# Minibinder design against a leucine-rich repeat protein

The target was a leucine-rich repeat-containing protein from Pseudobacteriovorax antillogorgiicola.

Target sequence: MIDSIRLRILFLMSLIHSVSSYGTEKAACPEGQSWNDTWKACLLTIPSCAEQEYLDQASMTCKAIRSYVDKESCQRQGLRFDQKSRNCQPLNFVDRCESSEHSYDFLRTMSIIVNSLQAKSCREAFEEIERTKSLKLNDPHFVVGSLEPLRYLPNLEYLDLSYQRLDHIDDLSELKRLKTVVITGNDIQDLSPIKGIRGLQLIDHSDEDHSAPADNSLVY

Starting binder sequence: MSKLVDQLAASYTRKQIIEIKQESEWLITEGEASEEEAEGYSQVIMLLAMMLIVRKLKGLNKGEDQ

Computed backbone of the complex, before any changes:
């Protein structure tokens, strides 16, 4: 009794997991698979291309490297192709924001930031980044993951992280323009990351233990 | 893995992803999933959540938001 939706669940599960039964221990994987420590499973190996080829992500096949500068050549070097200059350029905010190379916790926080800027995409959010001095990430129904994405908001002066189930704030150390940080309702034991921020006002009104529900709400 | 998320996010509609995610959640809560089966469904749910986030961040939901 398998319908179309359940067949897709099984297909996605097979892409995440091999048929390996090995638990938390590294295992010898079947041919075409490799052990992934994050998932504790054998995963399908994406093909490695020859030295004169690159992996085309749309087709998942290897294609020949051309000798001229183009989009594919820049991507192979970890860069972006700039149409205006016709050269490879460093990745910008939009490139990094759109990347799936980040962890789930990073992506979760980035999505919440983009929504708090009232943007529907990274491209729209880019227009707001430079002038954003105040950010409230204090909705207990939308709990952030990693704080690393906040580095894209270097001009922040006010940051409210109330009720975010945080236990560390190391990533705030680079936000040198912060004037006020609210950490009410978190479980942060080490405040040293923000002690180097000159003139910072720290607000923590944790009079009671405020438990947020397990958060499966995401900004889509 | 991350390249796979990009490909999958482009290969499924937002509605399809949500439907698969909801069914996977139902199988954990209302189904009689074993502990091992529930772990598998949970990993699929995380993948689908990542696909939804990537679709939003890349602006792929235009023209499909119905």
């Amino acid at each position: 009794m398998i319908d179309s939706i359940r067949l897709r669940i099984l297909f996605l599960m097979s892409l995440i997991h091999s048929v390996s039964s090995y638990g938390t221990e590294k295992a010898a994987c079947p041919e075409g698979q490799s052990w992934n420590d994050t998932w504790k499973a054998c995963l399908l190996t994406i093909p490695s291309c020859a030295e004169q080829e690159y992996l085309d992500q749309a087709s998942m096949t290897c294609k020949a490297i051309r000798s001229y500068v183009d989009k594919e050549s820049c991507q192979r070097q970890g860069l972006r192709f700039d149409q205006k200059s016709r050269n490879c350029q460093p990745l910008n905010f939009v490139d990094r924001c759109e990347s799936s190379e980040h962890s789930y916790d990073f992506l979760r926080t980035m999505s919440i930031i983009v929504n708090s800027l009232q943007a529907k995409s990274c491209r729209e959010a880019f227009e707001e980044i430079e002038r954003t001095k105040s950010l409230k990430l204090n909705d207990p129904h939308f709990v952030v993951g990693s704080l690393e994405p906040l580095r894209y908001l270097p001009n922040l002066e006010y940051l409210d992280l109330s009720y975010q189930r945080l236990d560390h704030i190391d990533d705030l150390s680079e936000l040198k323009r912060l004037k006020t940080v609210v950490i009410t309702g978190n479980d942060i034991q080490d405040l040293s990351p923000i002690k180097g921020i000159r003139g910072l006002q720290l607000i923590d009104h944790s009079d009671e233990d405020h438990s947020a529900p397990a958060d499966n709400s995401l900004v889509y | 893995m991350s390249k796979l998320v990009d490909q999958l996010a482009a290969s499924y509609t937002r509605k399809q992803i949500i439907e698969i995610k909801q069914e996977s959640e139902w199988l954990i809560t209302e189904g009689e999933a074993s502990e091992e089966e529930a772990e598998g469904y949970s990993q699929v749910i995380m993948l689908l959540a990542m696909m939804l986030i990537v679709r939003k961040l890349k602006g792929l939901n235009k023209g499909e938001d119905q």

All structures and binding effects described here were computed, not measured.

## 1. Positions 41 and 52

The first candidate changed the binder's Y to K at position 41 and L to W at position 52. Y41 had rested against target I9 and M13, and L52 against target Y220. Predicted affinity decreased sharply from the starting reference, and no reliable binding mode emerged. Lysine's charge may have suited the hydrophobic I9 and M13 poorly.

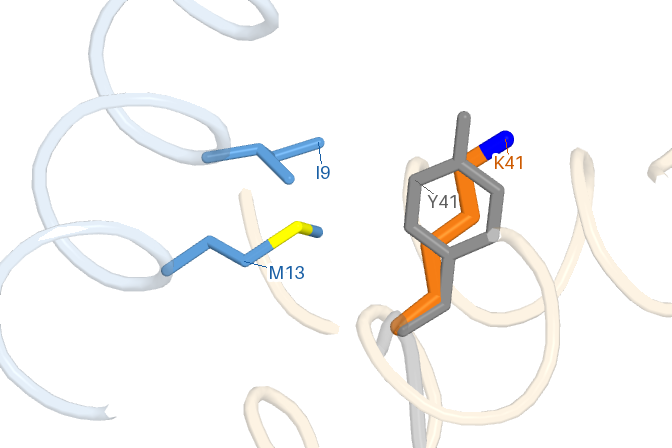
Y to K at position 41 near target I9 and M13, with the old side chain gray, the new one orange and target residues blue. Throughout, dashed lines are the polar contacts of just the one model drawn; the discussion ignores those that don't recur across predictions.

## 2. Positions 53 and 57

The mutations were I to E at position 53 and L to K at position 57. I53 had touched target L107 and S111, while L57 met target M110, V114 and C122 and shared a backbone hydrogen bond with C122. The modelled interface deteriorated. The complex was too uncertain to read, but burying charges in this largely nonpolar patch was probably costly.

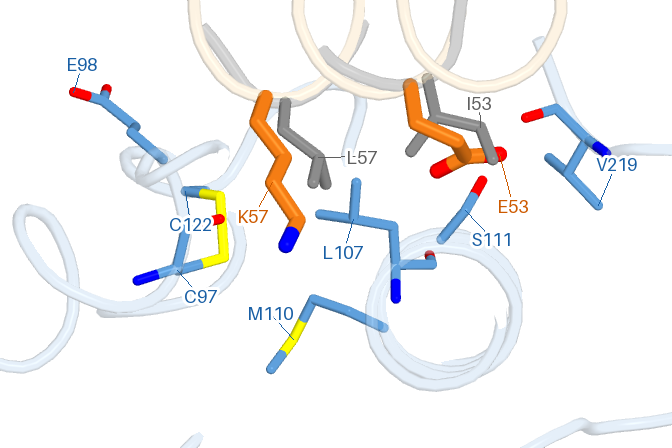
I to E at position 53 and L to K at position 57, near target L107, M110, S111 and C122.

## 3. Positions 3, 43 and 57

This candidate combined K to A at position 3, Q to H at position 43 and L to F at position 57. K3 had only grazed the target, Q43 had touched target I16 and hydrogen-bonded to H17, and L57 lay beside target V114. Predicted binding was greatly reduced, with no dependable placement. Phenylalanine may have been too bulky, though either other mutation could have contributed.

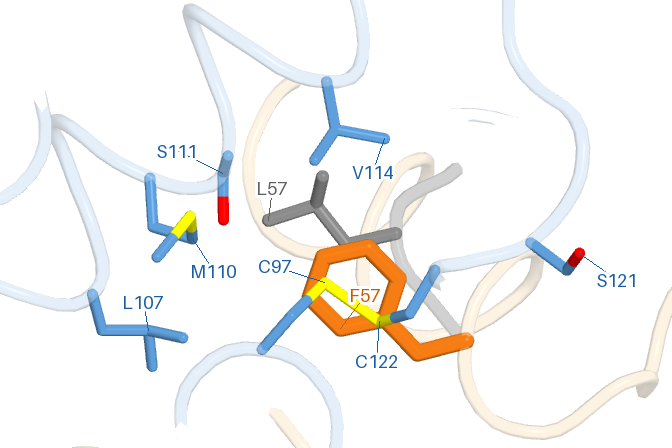
L to F at position 57, among target M110, V114 and C122.

## 4. Positions 6 and 49

D became E at position 6, and A became S at position 49. D6 had hydrogen-bonded to target S100, and A49 had sat against target Y104. The pair was computed to be unfavorable, leaving the binder's position unresolved. Glutamate's extra length may have disrupted the bond to S100.

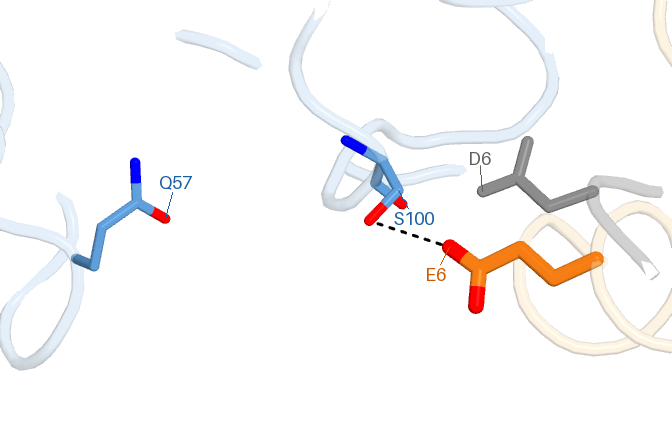
D to E at position 6, near target Q57 and S100.

## 5. Positions 44, 48 and 52

The changes were V to T at position 44, L to M at position 48 and L to W at position 52. V44 had contacted target L12 and M13, L48 target L12, and L52 target Y220. Predicted affinity increased, and this candidate became the reference.

T44 and M48 both touched L12, and W52 met Y220, perhaps offering it a broader aromatic face. Binder Y12 gained a hydrogen bond to target R8, while binder Q43 and K58 lost theirs. Tryptophan's tolerance here pointed to K41 as the likelier liability in candidate 1.

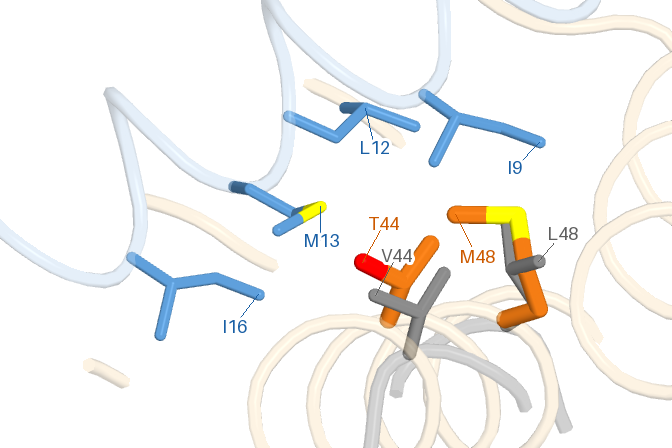
V to T at position 44 and L to M at position 48, near target I9, L12, M13 and I16.

## 6. Positions 12 and 56

Next came Y to W at position 12 and K to E at position 56. Y12 had hydrogen-bonded to target R8, and K56 to target S111 and N115. The modelled interface deteriorated severely, without a credible bound arrangement. Losing the tyrosine hydroxyl or the lysine's hydrogen-bond donor could have been responsible.

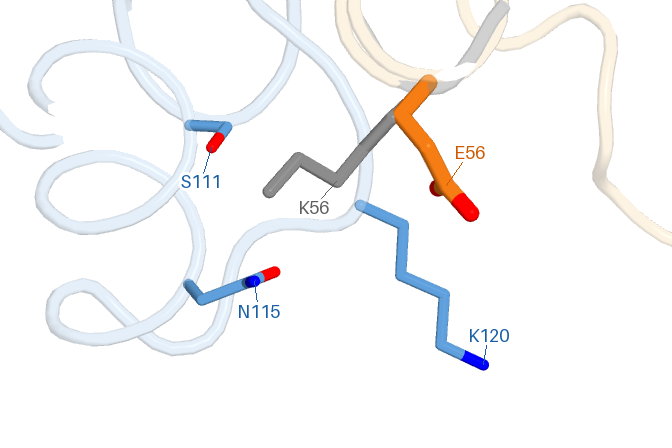
K to E at position 56, near target S111, N115 and K120.

## 7. Positions 19, 56 and 57

This candidate carried E to P at position 19, K to L at position 56 and L to K at position 57. E19 had brushed target I5, K56 had bonded to target S111 and N115, and L57 had adjoined target M110 and V114. Predicted affinity decreased steeply, and the binder could not be reliably placed. Proline probably strained the second helix, while the swap put a nonpolar group at a polar site and a charge at a nonpolar one.

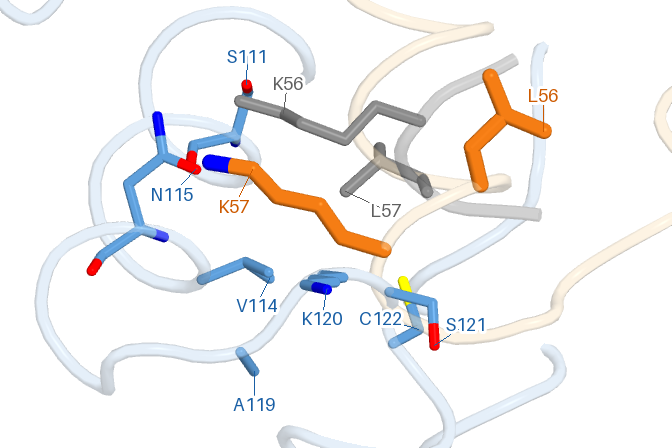
K to L at position 56 and L to K at position 57, near target S111, V114, N115 and C122.

## 8. Positions 20 and 49

The mutations were I to M at position 20 and A to D at position 49. I20 had touched target R8 and L12, and A49 target Y104. Predicted binding was improved, and both entered the reference.

M20 additionally reached target I9, and D49 hydrogen-bonded to Y104. Binder K21 gained a bond to the backbone of target L218, although binder Y12 lost its bond to R8. Methionine's flexible reach and aspartate's fit to the tyrosine hydroxyl were both plausible contributors.

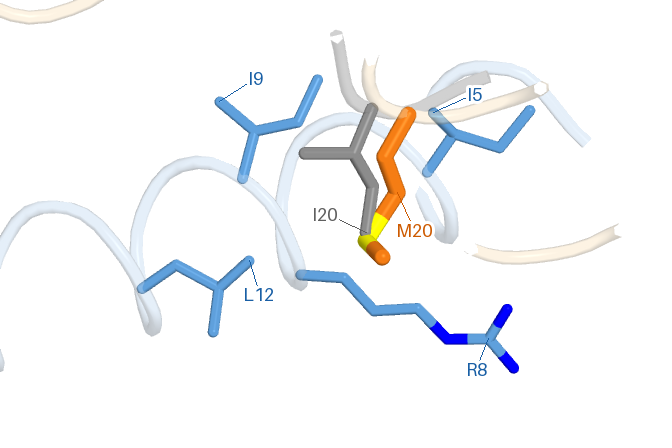
I to M at position 20, near target I5, R8, I9 and L12.

## 9. Positions 49 and 59

D became E at position 49, and G became S at position 59. D49 had bonded to target Y104, while G59 had skimmed target S121. The combination was computed to be strongly unfavorable and gave no trustworthy complex. Glutamate may have overshot Y104, or the loop after the third helix may have needed glycine's flexibility.

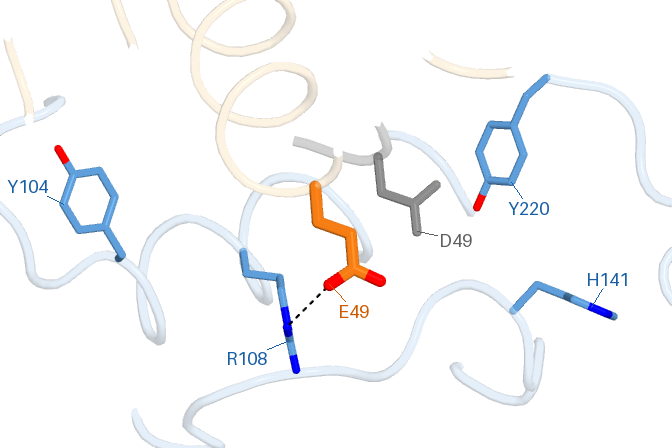
D to E at position 49, near target Y104, R108, H141 and Y220.

## 10. Positions 4 and 46

The changes were L to I at position 4 and M to W at position 46. L4 had leaned on target L15, and M46 on target Y104. Predicted binding was reduced.

W46 still met Y104, but I4 made no consistent contact. Binder K21, E25 and T44 also lost interactions, though others appeared. Isoleucine's different branching may have cost the L15 contact.

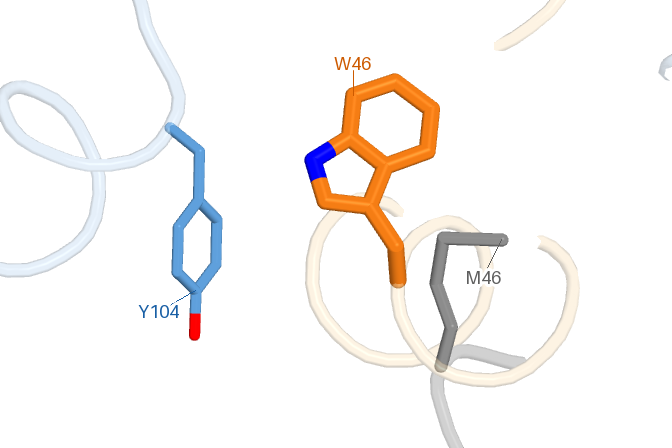
M to W at position 46, beside target Y104.

## 11. Positions 23, 27 and 56

This candidate combined E to L at position 23, L to F at position 27 and K to H at position 56. E23 had touched target I5 and I9 and formed a salt bridge with R6, which L27 only grazed. K56 had hydrogen-bonded to target S111, N115 and Y220. The modelled interface improved, giving a new reference.

The binder shifted. L23 kept I5 and I9 without the salt bridge, and F27 remained marginal. H56 bonded to S111 and the backbone of target A119 and lay against V114, N115 and K120. Its ring probably suited this mixed site by combining hydrogen bonding with packing.

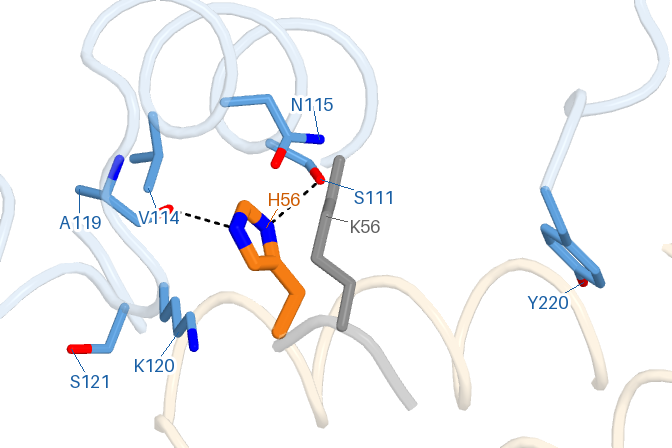
K to H at position 56, among target S111, V114, N115, A119 and K120.

## 12. Positions 20, 23 and 57

The mutations were M to F at position 20, L to A at position 23 and L to D at position 57. M20 had contacted target R8, I9 and L12, L23 target I5 and I9, and L57 the patch around target V114. Predicted affinity decreased drastically, with no settled binding mode. Burying aspartate was a likely cause, although a rigid F20 or undersized A23 could also have hurt.

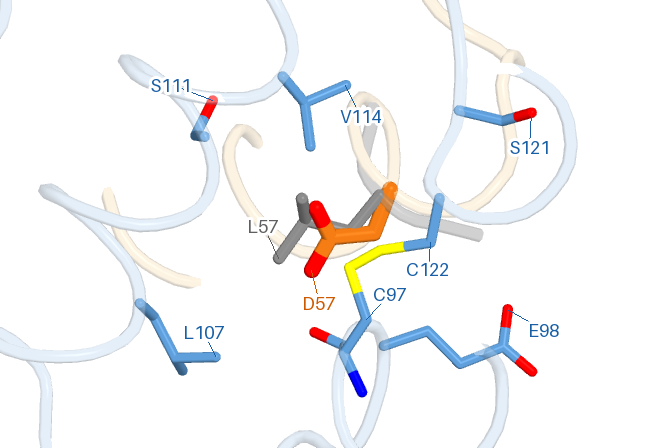
L to D at position 57, near target L107, S111, V114 and C122.

## 13. Positions 46 and 53

M became W at position 46, and I became M at position 53. M46 had by now moved against target W39, and I53 touched target Y104, L107, R108, S111 and L218. The pair was computed to be favorable and was carried into the reference.

The binder shifted again. W46 met Y104, M53 kept all of isoleucine's partners except S111, and binder V54 reached target S100, while H56 lost its bond to A119. Since W46 had also appeared in candidate 10, its value may have depended on the flexible M53 or other changed residues. The contacts alone did not explain the gain.

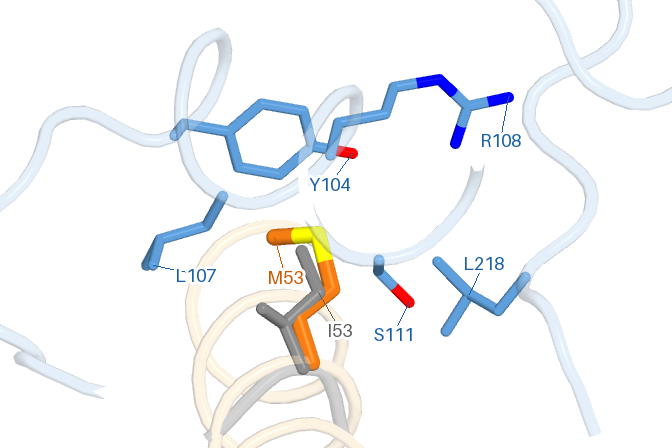
I to M at position 53, near target Y104, L107, R108, S111 and L218.

## 14. Positions 26 and 39

This candidate changed the binder's W to Y at position 26 and E to I at position 39. Neither original residue had consistently touched the target. Predicted binding was greatly reduced, and the complex became uncertain. Interface contacts offered no explanation, so the binder's own fold may have been disturbed.

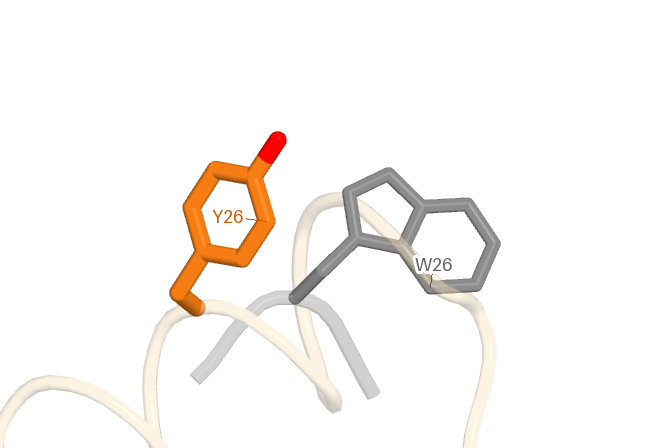
W to Y at position 26, with no target residue close enough to draw.

## 15. Positions 6 and 30

The changes were D to E at position 6 and E to D at position 30. D6 had bonded to target S100, whereas E30 had no lasting target contact. The modelled interface deteriorated markedly, with no convincing placement. As in candidate 4, glutamate may have been too long for S100, and aspartate could also have weakened the second helix.

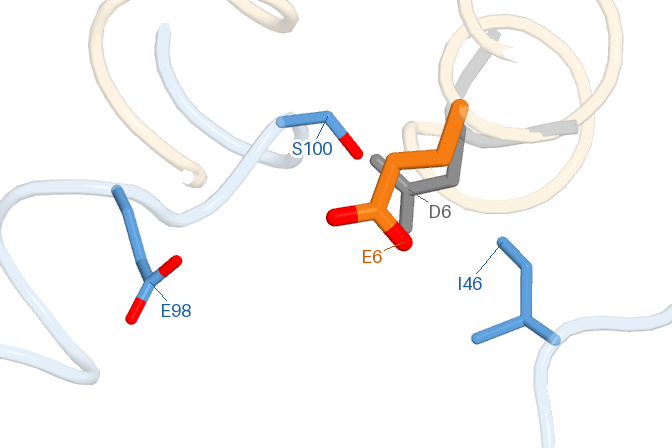
D to E at position 6, near target I46, E98 and S100.

## Final design and target preferences

Candidate 13 was the best design, with a confidently modelled interface and predicted binding far better than the start. It retained the mutations from candidates 5, 8, 11 and 13.

Final binder sequence: MSKLVDQLAASYTRKQIIEMKQLSEWFITEGEASEEEAEGYSQTIWLMDMMWMVRHLKGLNKGEDQ

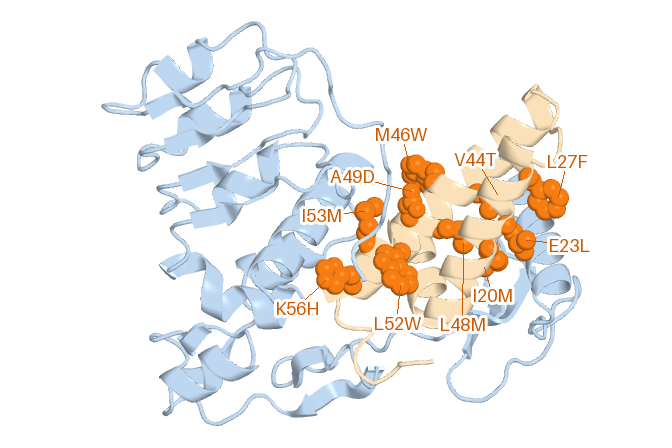
The final complex, with the target pale blue, the binder pale orange and side chains differing from the start as orange spheres.

Because mutations came in groups, preferences at single positions remained inferences. The predictions favored nonpolar side chains against the target's N-terminal helix, where binder M20, L23, F27 and M48 together covered I9, F11, L12, M13 and L15 in the final model. On the binder's third helix, they favored W46 against target Y104, M53 against Y104 and L107, W52 against L218 and Y220, and leucine at 57 against M110, V114 and C122.

The favored polar partners were compact: aspartate at binder positions 6 and 49 for target S100 and Y104, and histidine at 56 for target S111. The predictions argued against charges at binder positions 41, 53 and 57, phenylalanine at 20 or 57, glutamate at 6, 49 or 56, leucine at 56, and proline in the second helix. Even mutations away from the modelled contacts could sharply reduce predicted binding.